# Exploring a minibinder interface on a DUF493 protein

The target was a DUF493 domain-containing protein from Flavobacteriaceae, and the sequence used may represent just one domain of it.

Target sequence: MNQQQEDFFERLKEELDKSTESWPLDYLYKFIVPNDENKIQQIESAFAGSDAKFTTKQSGKGNFISVSIRVMMPDADSIIDKYKQVSSVEGIISL

The starting design was a helical minibinder of 86 residues: KKKKKKKKIYKIRIRFLRLQFQEQAKKNSKKIKRFKKKFRKFMEKAEKIIERLFEHGDDEEEEEEFDDVIDAAAAIFFEVVKAIKQ

This is the structural model for those sequences.
Amino acid sequence: MNQQQEDFFERLKEELDKSTESWPLDYLYKFIVPNDENKIQQIESAFAGSDAKFTTKQSGKGNFISVSIRVMMPDADSIIDKYKQVSSVEGIISL
Amino acid sequence: KKKKKKKKIYKIRIRFLRLQFQEQAKKNSKKIKRFKKKFRKFMEKAEKIIERLFEHGDDEEEEEEFDDVIDAAAAIFFEVVKAIKQ
């Protein structure tokens, strides 16, 4: 599990650095968690103090929440740091 | 072009979702066999939408369709995670 995350982070950073001509970049995070207010708050707190715009969507059965976060990110390392910050949320699926 | 670069980013992110699912599948492949087919089908749809986004160059409608497909695939993944914990 940690190895797969590290591989994702390495590939994402490499492609972001290669393909992004100017910063900051308008980045759209997507996270999916069980329908649990505590987990949603943990995700939101990782983006506290930023210009992040949150959109949440429940599953058809209401068992999970899709959290979309649109935010201007200053560099690839910052983008990856947010993935790392929320990776501790139990049951999170990160995209 | 900027859209081709964004396409590759989306492909990397979609691959990460697939890898997260594969990791859960290692834990109990019998319980998730029926979910594997559904998950693969949705991931294939997501890849096709990515290709379409970069052929015609516009689309709040295509982004919305992509979001819906991803949400459906994640719902399958959540059901798999729930089943494995039991």

The site spanned the target's N-terminal helix (Phe8, Leu12, Glu15, Leu16), its strands (Lys30, Ile32, Pro34, Lys57, Phe64) and its C-terminal loop (Ile93, Ser94, Leu95). The binder's first helix lay against the helix and loop, while its third helix covered the strands and also reached the loop.

All structures and outcomes here came from computational predictions judged at the interface, not from measurements. Each variant carried mutations in the binder and was compared with the parent, the top-ranked design at that point.

## 1. I9Q

With I9Q, the design ranked worse. Ile9, in the binder's first helix, had rested against the target's Leu12, Glu15 and Leu16, but the glutamine variant could not be placed reliably. In this arrangement, a polar amide was probably a poor partner for the leucines.

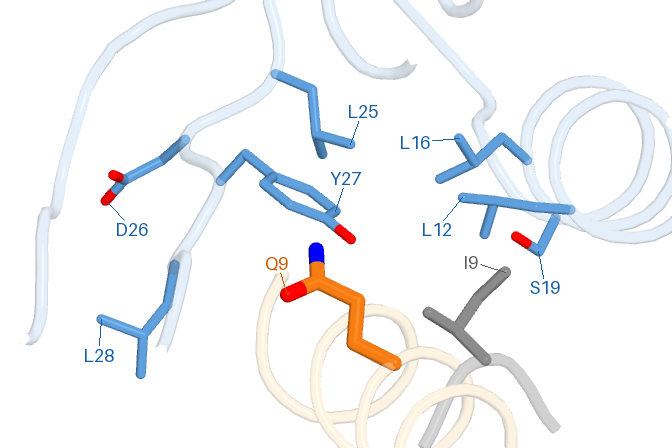
I9Q near target Leu12, Leu16 and Tyr27, with the old side chain gray, the new one orange and target residues blue. Dashes in these pictures mark polar contacts in a single prediction; the text counts only contacts that most of the models share.

## 2. I9V

I9V also ranked below the parent, and its position on the target was uncertain. Valine keeps isoleucine's branched, nonpolar character but is one carbon shorter, so it may have lacked the reach to cover the target's Leu12 and Leu16.

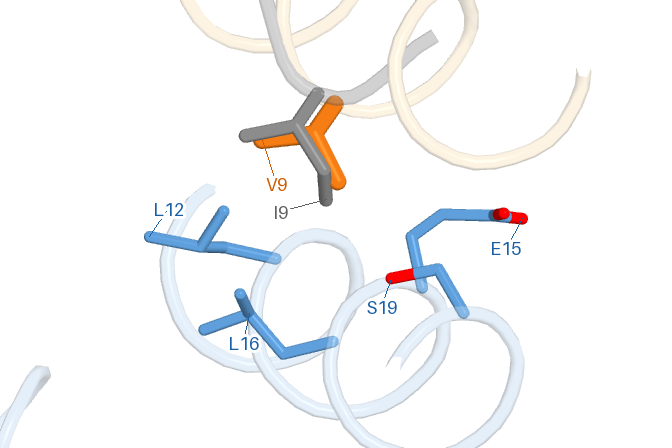
I9V with target Leu12, Glu15, Leu16 and Ser19.

## 3. L19F/F78Y

L19F/F78Y improved the modelled interface and became the parent. In the first helix, Leu19 had only grazed the target's Gln4, whereas the larger phenylalanine settled against it. In the third helix, Tyr78 kept the old ring's contacts with target Pro34 and Phe64, and binder Ile70 gained contact with target Lys30. Fuller packing plausibly helped, though neither mutation was isolated.

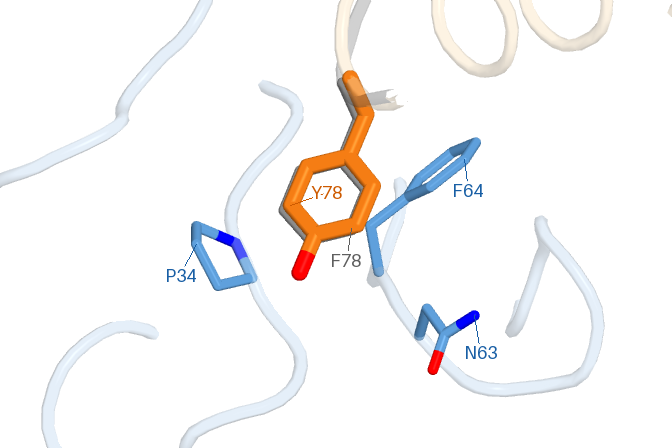
F78Y with target Pro34, Asn63 and Phe64.

## 4. I12V/A74K

The pair I12V/A74K ranked far worse and gave no dependable binding arrangement. Binder Ile12 had nestled among the target's Phe8, Arg11, Leu12 and Glu15, while Ala74 in the third helix sat against target Ile32. Valine may have underfilled its space, or lysine may have forced bulk and charge into a snug nonpolar spot.

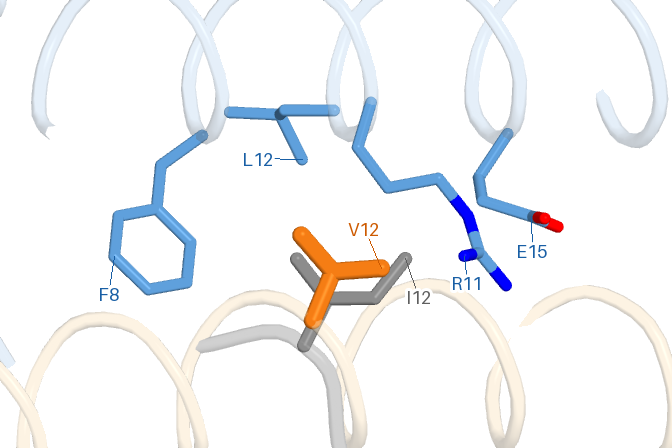
I12V with target Phe8, Arg11, Leu12 and Glu15.

## 5. I9Q

Applied to the L19F/F78Y parent, I9Q was predicted to destabilize the complex severely. Ile9 still lay against the target's Leu12, Glu15 and Leu16, and replacing it again left the docking uncertain. This parent apparently relied on the same hydrophobic patch.

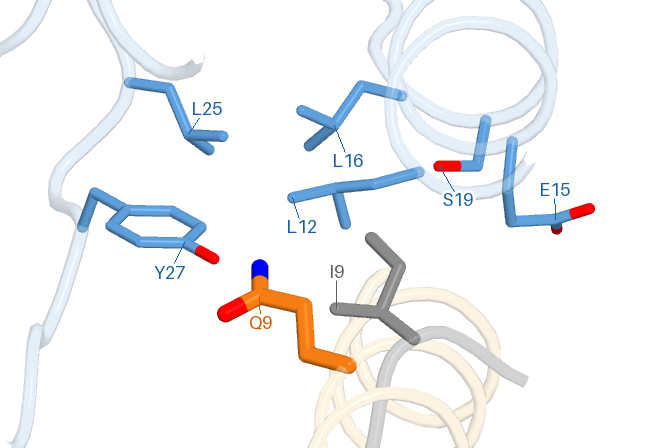
I9Q laid onto the earlier design's pose, with target Leu12, Glu15 and Leu16.

## 6. D71E

D71E lowered the predicted affinity. From the third helix, Asp71 had formed salt bridges with the target's Lys30 and Lys57 and a hydrogen bond with Ser66. Glutamate kept Lys57 and Ser66 but lost Lys30, as did neighboring binder Ile70. The charge was unchanged, so the extra methylene probably fitted this network less well.

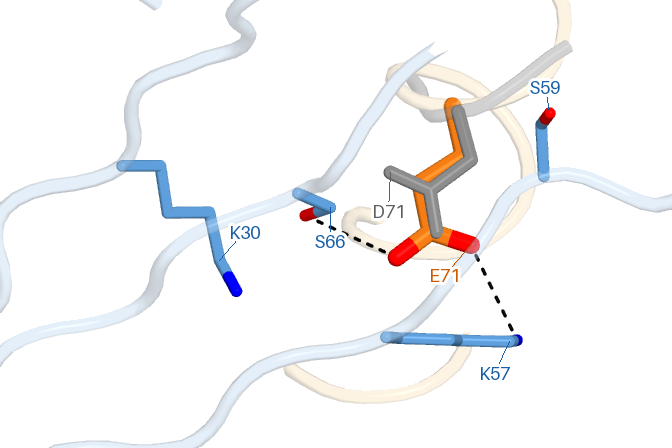
D71E with target Lys30, Lys57, Ser59 and Ser66.

## 7. F16Q

After F16Q, the modelled interface deteriorated sharply. Binder Phe16 had touched the target's Gln5, Phe8 and Ser94, bridging the N-terminal helix and C-terminal loop. The variant had no trustworthy placement, suggesting that this junction needed more nonpolar surface than glutamine offered.

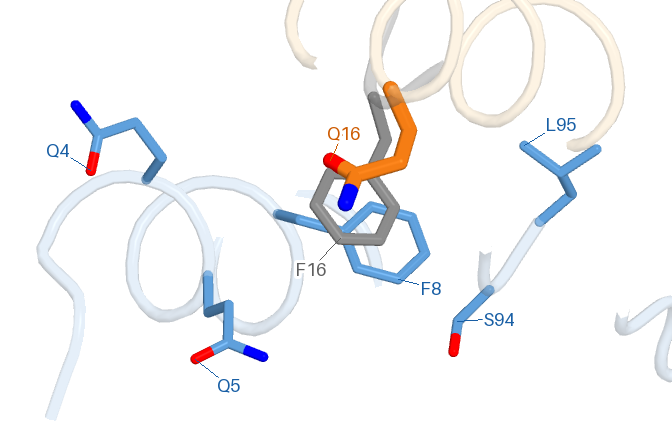
F16Q with target Gln5, Phe8, Ser94 and Leu95.

## 8. I9Q/R13S/D71G

I9Q/R13S/D71G ranked far below the parent, with no clear docking. It removed Ile9's hydrophobic packing and Asp71's salt bridges, along with Arg13, which had touched target Phe8 and Leu95 and hydrogen-bonded to the Leu28 backbone. Since I9Q alone had been very costly in this parent, the result said little about the other mutations.

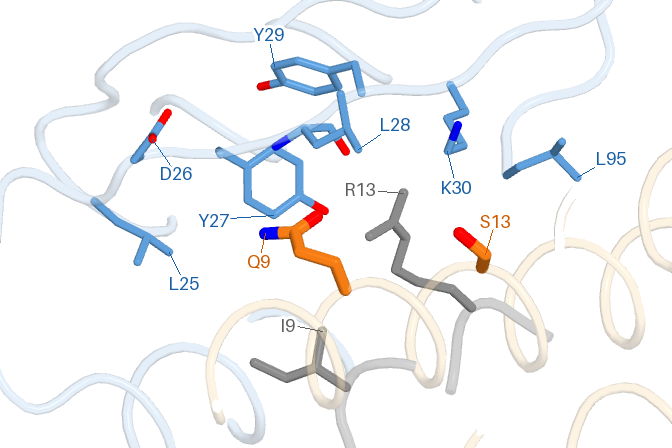
R13S and I9Q with target Tyr27, Leu28 and Leu95.

## 9. R15L/D71I

Predicted affinity was lower with R15L/D71I. Leu15 removed a likely repulsion between binder Arg15 and target Arg11, but made no lasting contact itself. Ile71 leaned on target Lys57, Ser59 and Ser66, giving up aspartate's salt bridges and hydrogen bond.

Elsewhere, binder Lys8 paired with target Glu15 and Tyr78 reached Gly91, while Ile9 lost target Glu15 and Ile70 lost Lys30. The missing polar bonds may have outweighed the gains.

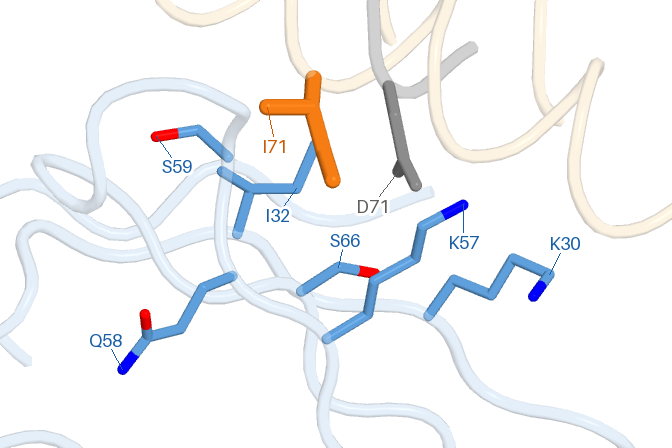
D71I with target Lys30, Lys57, Ser59 and Ser66.

## 10. D67S/D71G

D67S/D71G ranked much worse, and the model could not settle on a placement. These aspartates, a turn apart in the third helix, had each paired with the target's Lys30 and Lys57. Removing both probably left that positive patch poorly matched, and glycine may also have loosened the helix.

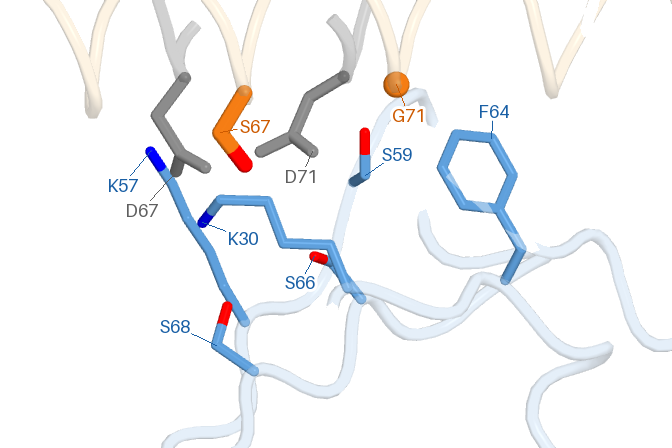
D71G and D67S with target Lys30, Lys57 and Ser66.

## 11. I70M/Y78F

I70M/Y78F was predicted to destabilize the complex greatly, leaving its geometry in doubt. Binder Ile70 had contacted target Lys30 and Leu95, and Tyr78 had covered Pro34 and Phe64. Phenylalanine had made those same contacts in the starting design, which casts some suspicion on the more flexible methionine, but the pair was never separated.

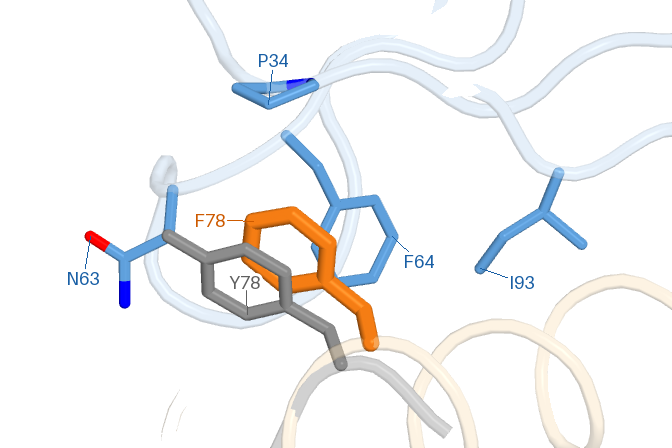
Y78F with target Pro34, Asn63, Phe64 and Ile93.

## 12. F16R/L17D

With F16R/L17D, the design ranked far worse and could not be docked convincingly. Binder Phe16 had lain against target Phe8 and Leu17 against target Leu95. Both became charged, and burying charges against such oily side chains would be expected to be costly.

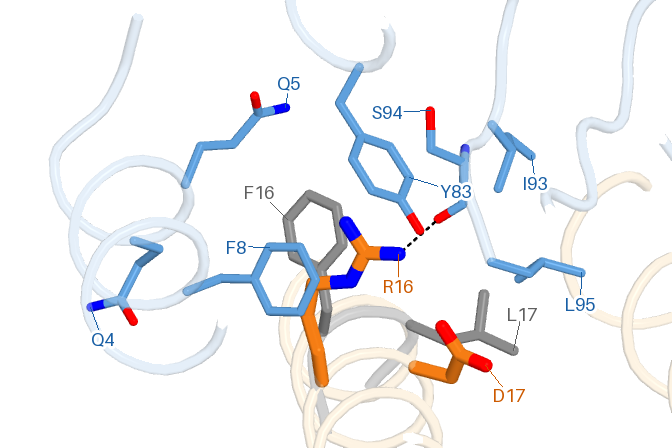
F16R and L17D with target Phe8, Ile93, Ser94 and Leu95.

## 13. L17F

L17F raised the predicted affinity and was carried forward. Leu17 had touched only the target's Leu95, whereas phenylalanine reached Ile93 too. Binder Gln20 also gained contact with target Ile93, Asp67 packed against Lys30, and Lys2 formed a salt bridge with Glu21. The broader ring probably covered the hydrophobic C-terminal loop more fully.

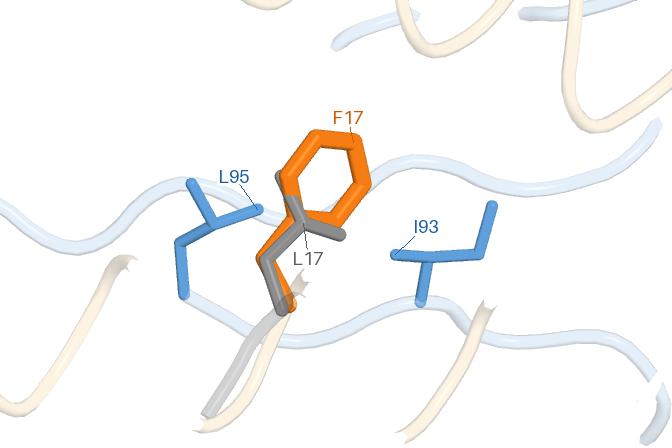
L17F with target Ile93 and Leu95.

## 14. F16H/F77M/Y78A

The modelled interface deteriorated badly with F16H/F77M/Y78A. His16 kept the target's Phe8 but lost Gln5 and Ser94. Met77 still met target Ile93, while Ala78 kept Phe64 but lost Asn63. Binder Asp67 also lost its salt bridge to target Lys57, and Ile70 lost contact with Lys30. Replacing these large rings together probably thinned the packing on both helices.

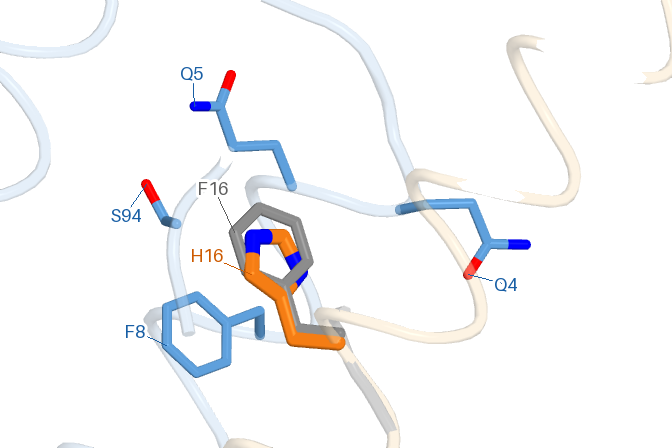
F16H with target Gln4, Gln5, Phe8 and Ser94.

## 15. R13S/F42L/E64K

R13S/F42L/E64K ranked better and became the parent. Ser13 stayed against the target's Leu95 but lacked arginine's hydrogen bonds to the Leu28 and Leu95 backbones. Binder positions 42 and 64, in the second and third helices, had no consistent target contact before or after.

The binder also shifted. Phe19 gained target Gln5, Gln20 packed against Ser94 and Asp71 hydrogen-bonded to Ser59, while Asp67 and Asp68 lost their salt bridges to Lys57 and Asp67 lost its packing against Lys30. A smaller residue at 13 may have allowed reseating, but the contacts do not clearly explain the gain or assign it to one mutation.

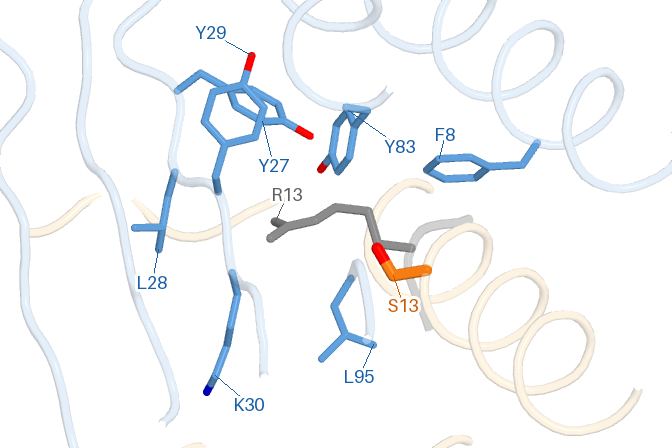
R13S with target Phe8, Leu28 and Leu95.

## 16. I9Q/F16L/D71E

I9Q/F16L/D71E left the predicted affinity about unchanged, so the parent was kept. After the shift, Ile9 only brushed the target, and Gln9 found Tyr27 and a hydrogen bond to the Leu28 backbone. Leu16 retained target Phe8 and Ser94 and added Tyr83 and Leu95. Glu71 traded the Ser59 hydrogen bond for one to the target's Gly60 backbone, and rested against Ser59 and Phe64.

Nearby, binder Ile12 lost target Phe8, Arg15 and Phe19 gained it, and Arg15 turned from Arg11 to pair with Glu15. I9Q and D71E had each hurt earlier parents, so either the new pose tolerated them or gains offset their costs.

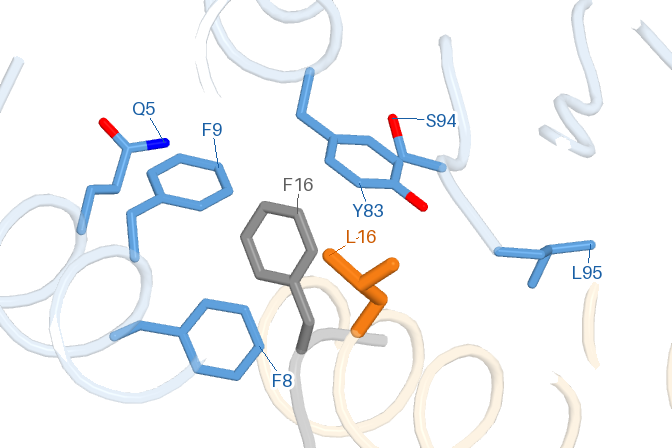
F16L with target Phe8, Tyr83, Ser94 and Leu95.

## 17. K8W/I12G/F19N

K8W/I12G/F19N ranked far worse. Trp8 replaced a lysine lying close to target Lys18, covered Leu12, Glu15 and Leu16, and hydrogen-bonded to Glu15. However, Gly12 only skimmed target Phe8, where isoleucine had filled the space among Phe8, Leu12 and Glu15. Asn19 hydrogen-bonded to target Gln4 but lost Gln5.

Binder Lys5 gained target Leu25, and Ser13 and Gln20 gained hydrogen bonds to the loop's backbone, though Gln20 lost its packing against Ser94. The additions apparently could not make up for the lost packing and glycine's weak helix propensity.

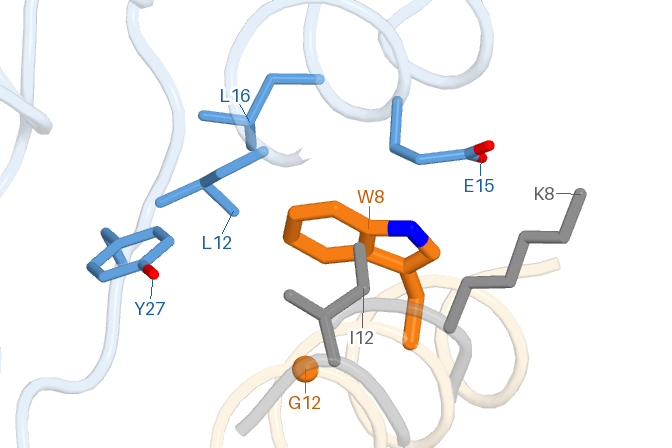
K8W and I12G with target Leu12, Glu15, Leu16 and Tyr27, the old binder laid onto the new pose.

## The final design

The best design was variant 15, carrying R13S/L17F/L19F/F42L/E64K/F78Y. It ranked far better than the start, and its interface was predicted with confidence.

Final sequence: KKKKKKKKIYKISIRFFRFQFQEQAKKNSKKIKRFKKKFRKLMEKAEKIIERLFEHGDDEEEEKEFDDVIDAAAAIFYEVVKAIKQ

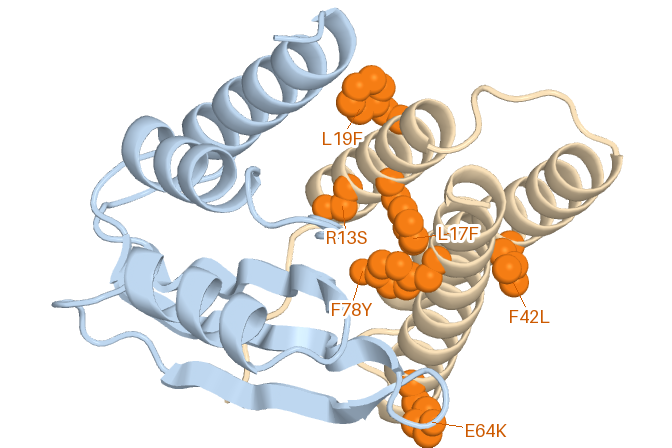
The final complex, with the target pale blue, the binder pale orange and side chains that differ from the start as orange spheres.

## What this target wants from a binder

The predictions favor broad hydrophobic coverage from the first helix. Binder Ile12 filled the space beside target Phe8 and Leu12, and both variants that shrank it fared badly, albeit with other mutations. Position 16 needed a large nonpolar residue: phenylalanine, or possibly leucine. Phenylalanine at 17, against target Ile93 and Leu95, was the only improvement isolated to a single mutation. Phe19 covered target Gln4 and Gln5, and Gln20 hydrogen-bonded to the Ser94 backbone.

On the third helix, the models favor keeping small alanines at 74 and 75 against target Phe64, with aromatic residues at 77 and 78. Phe77 met target Ile93, and in the final pose Tyr78 combined packing around Pro34 and Phe64 with hydrogen bonds to the Ile32 and Gly91 backbones. Polar partners completed the interface: binder Asp67 with target Lys30, Asp71 with Ser59, and Lys85 with Glu90.

The predictions argue against polar or charged residues at 16 and 17, stripping away the aromatic rings, or removing Asp67 and Asp71 together. Preferences at 9 and 71 seemed to depend on the pose, so those positions deserve a fresh look whenever the binder shifts.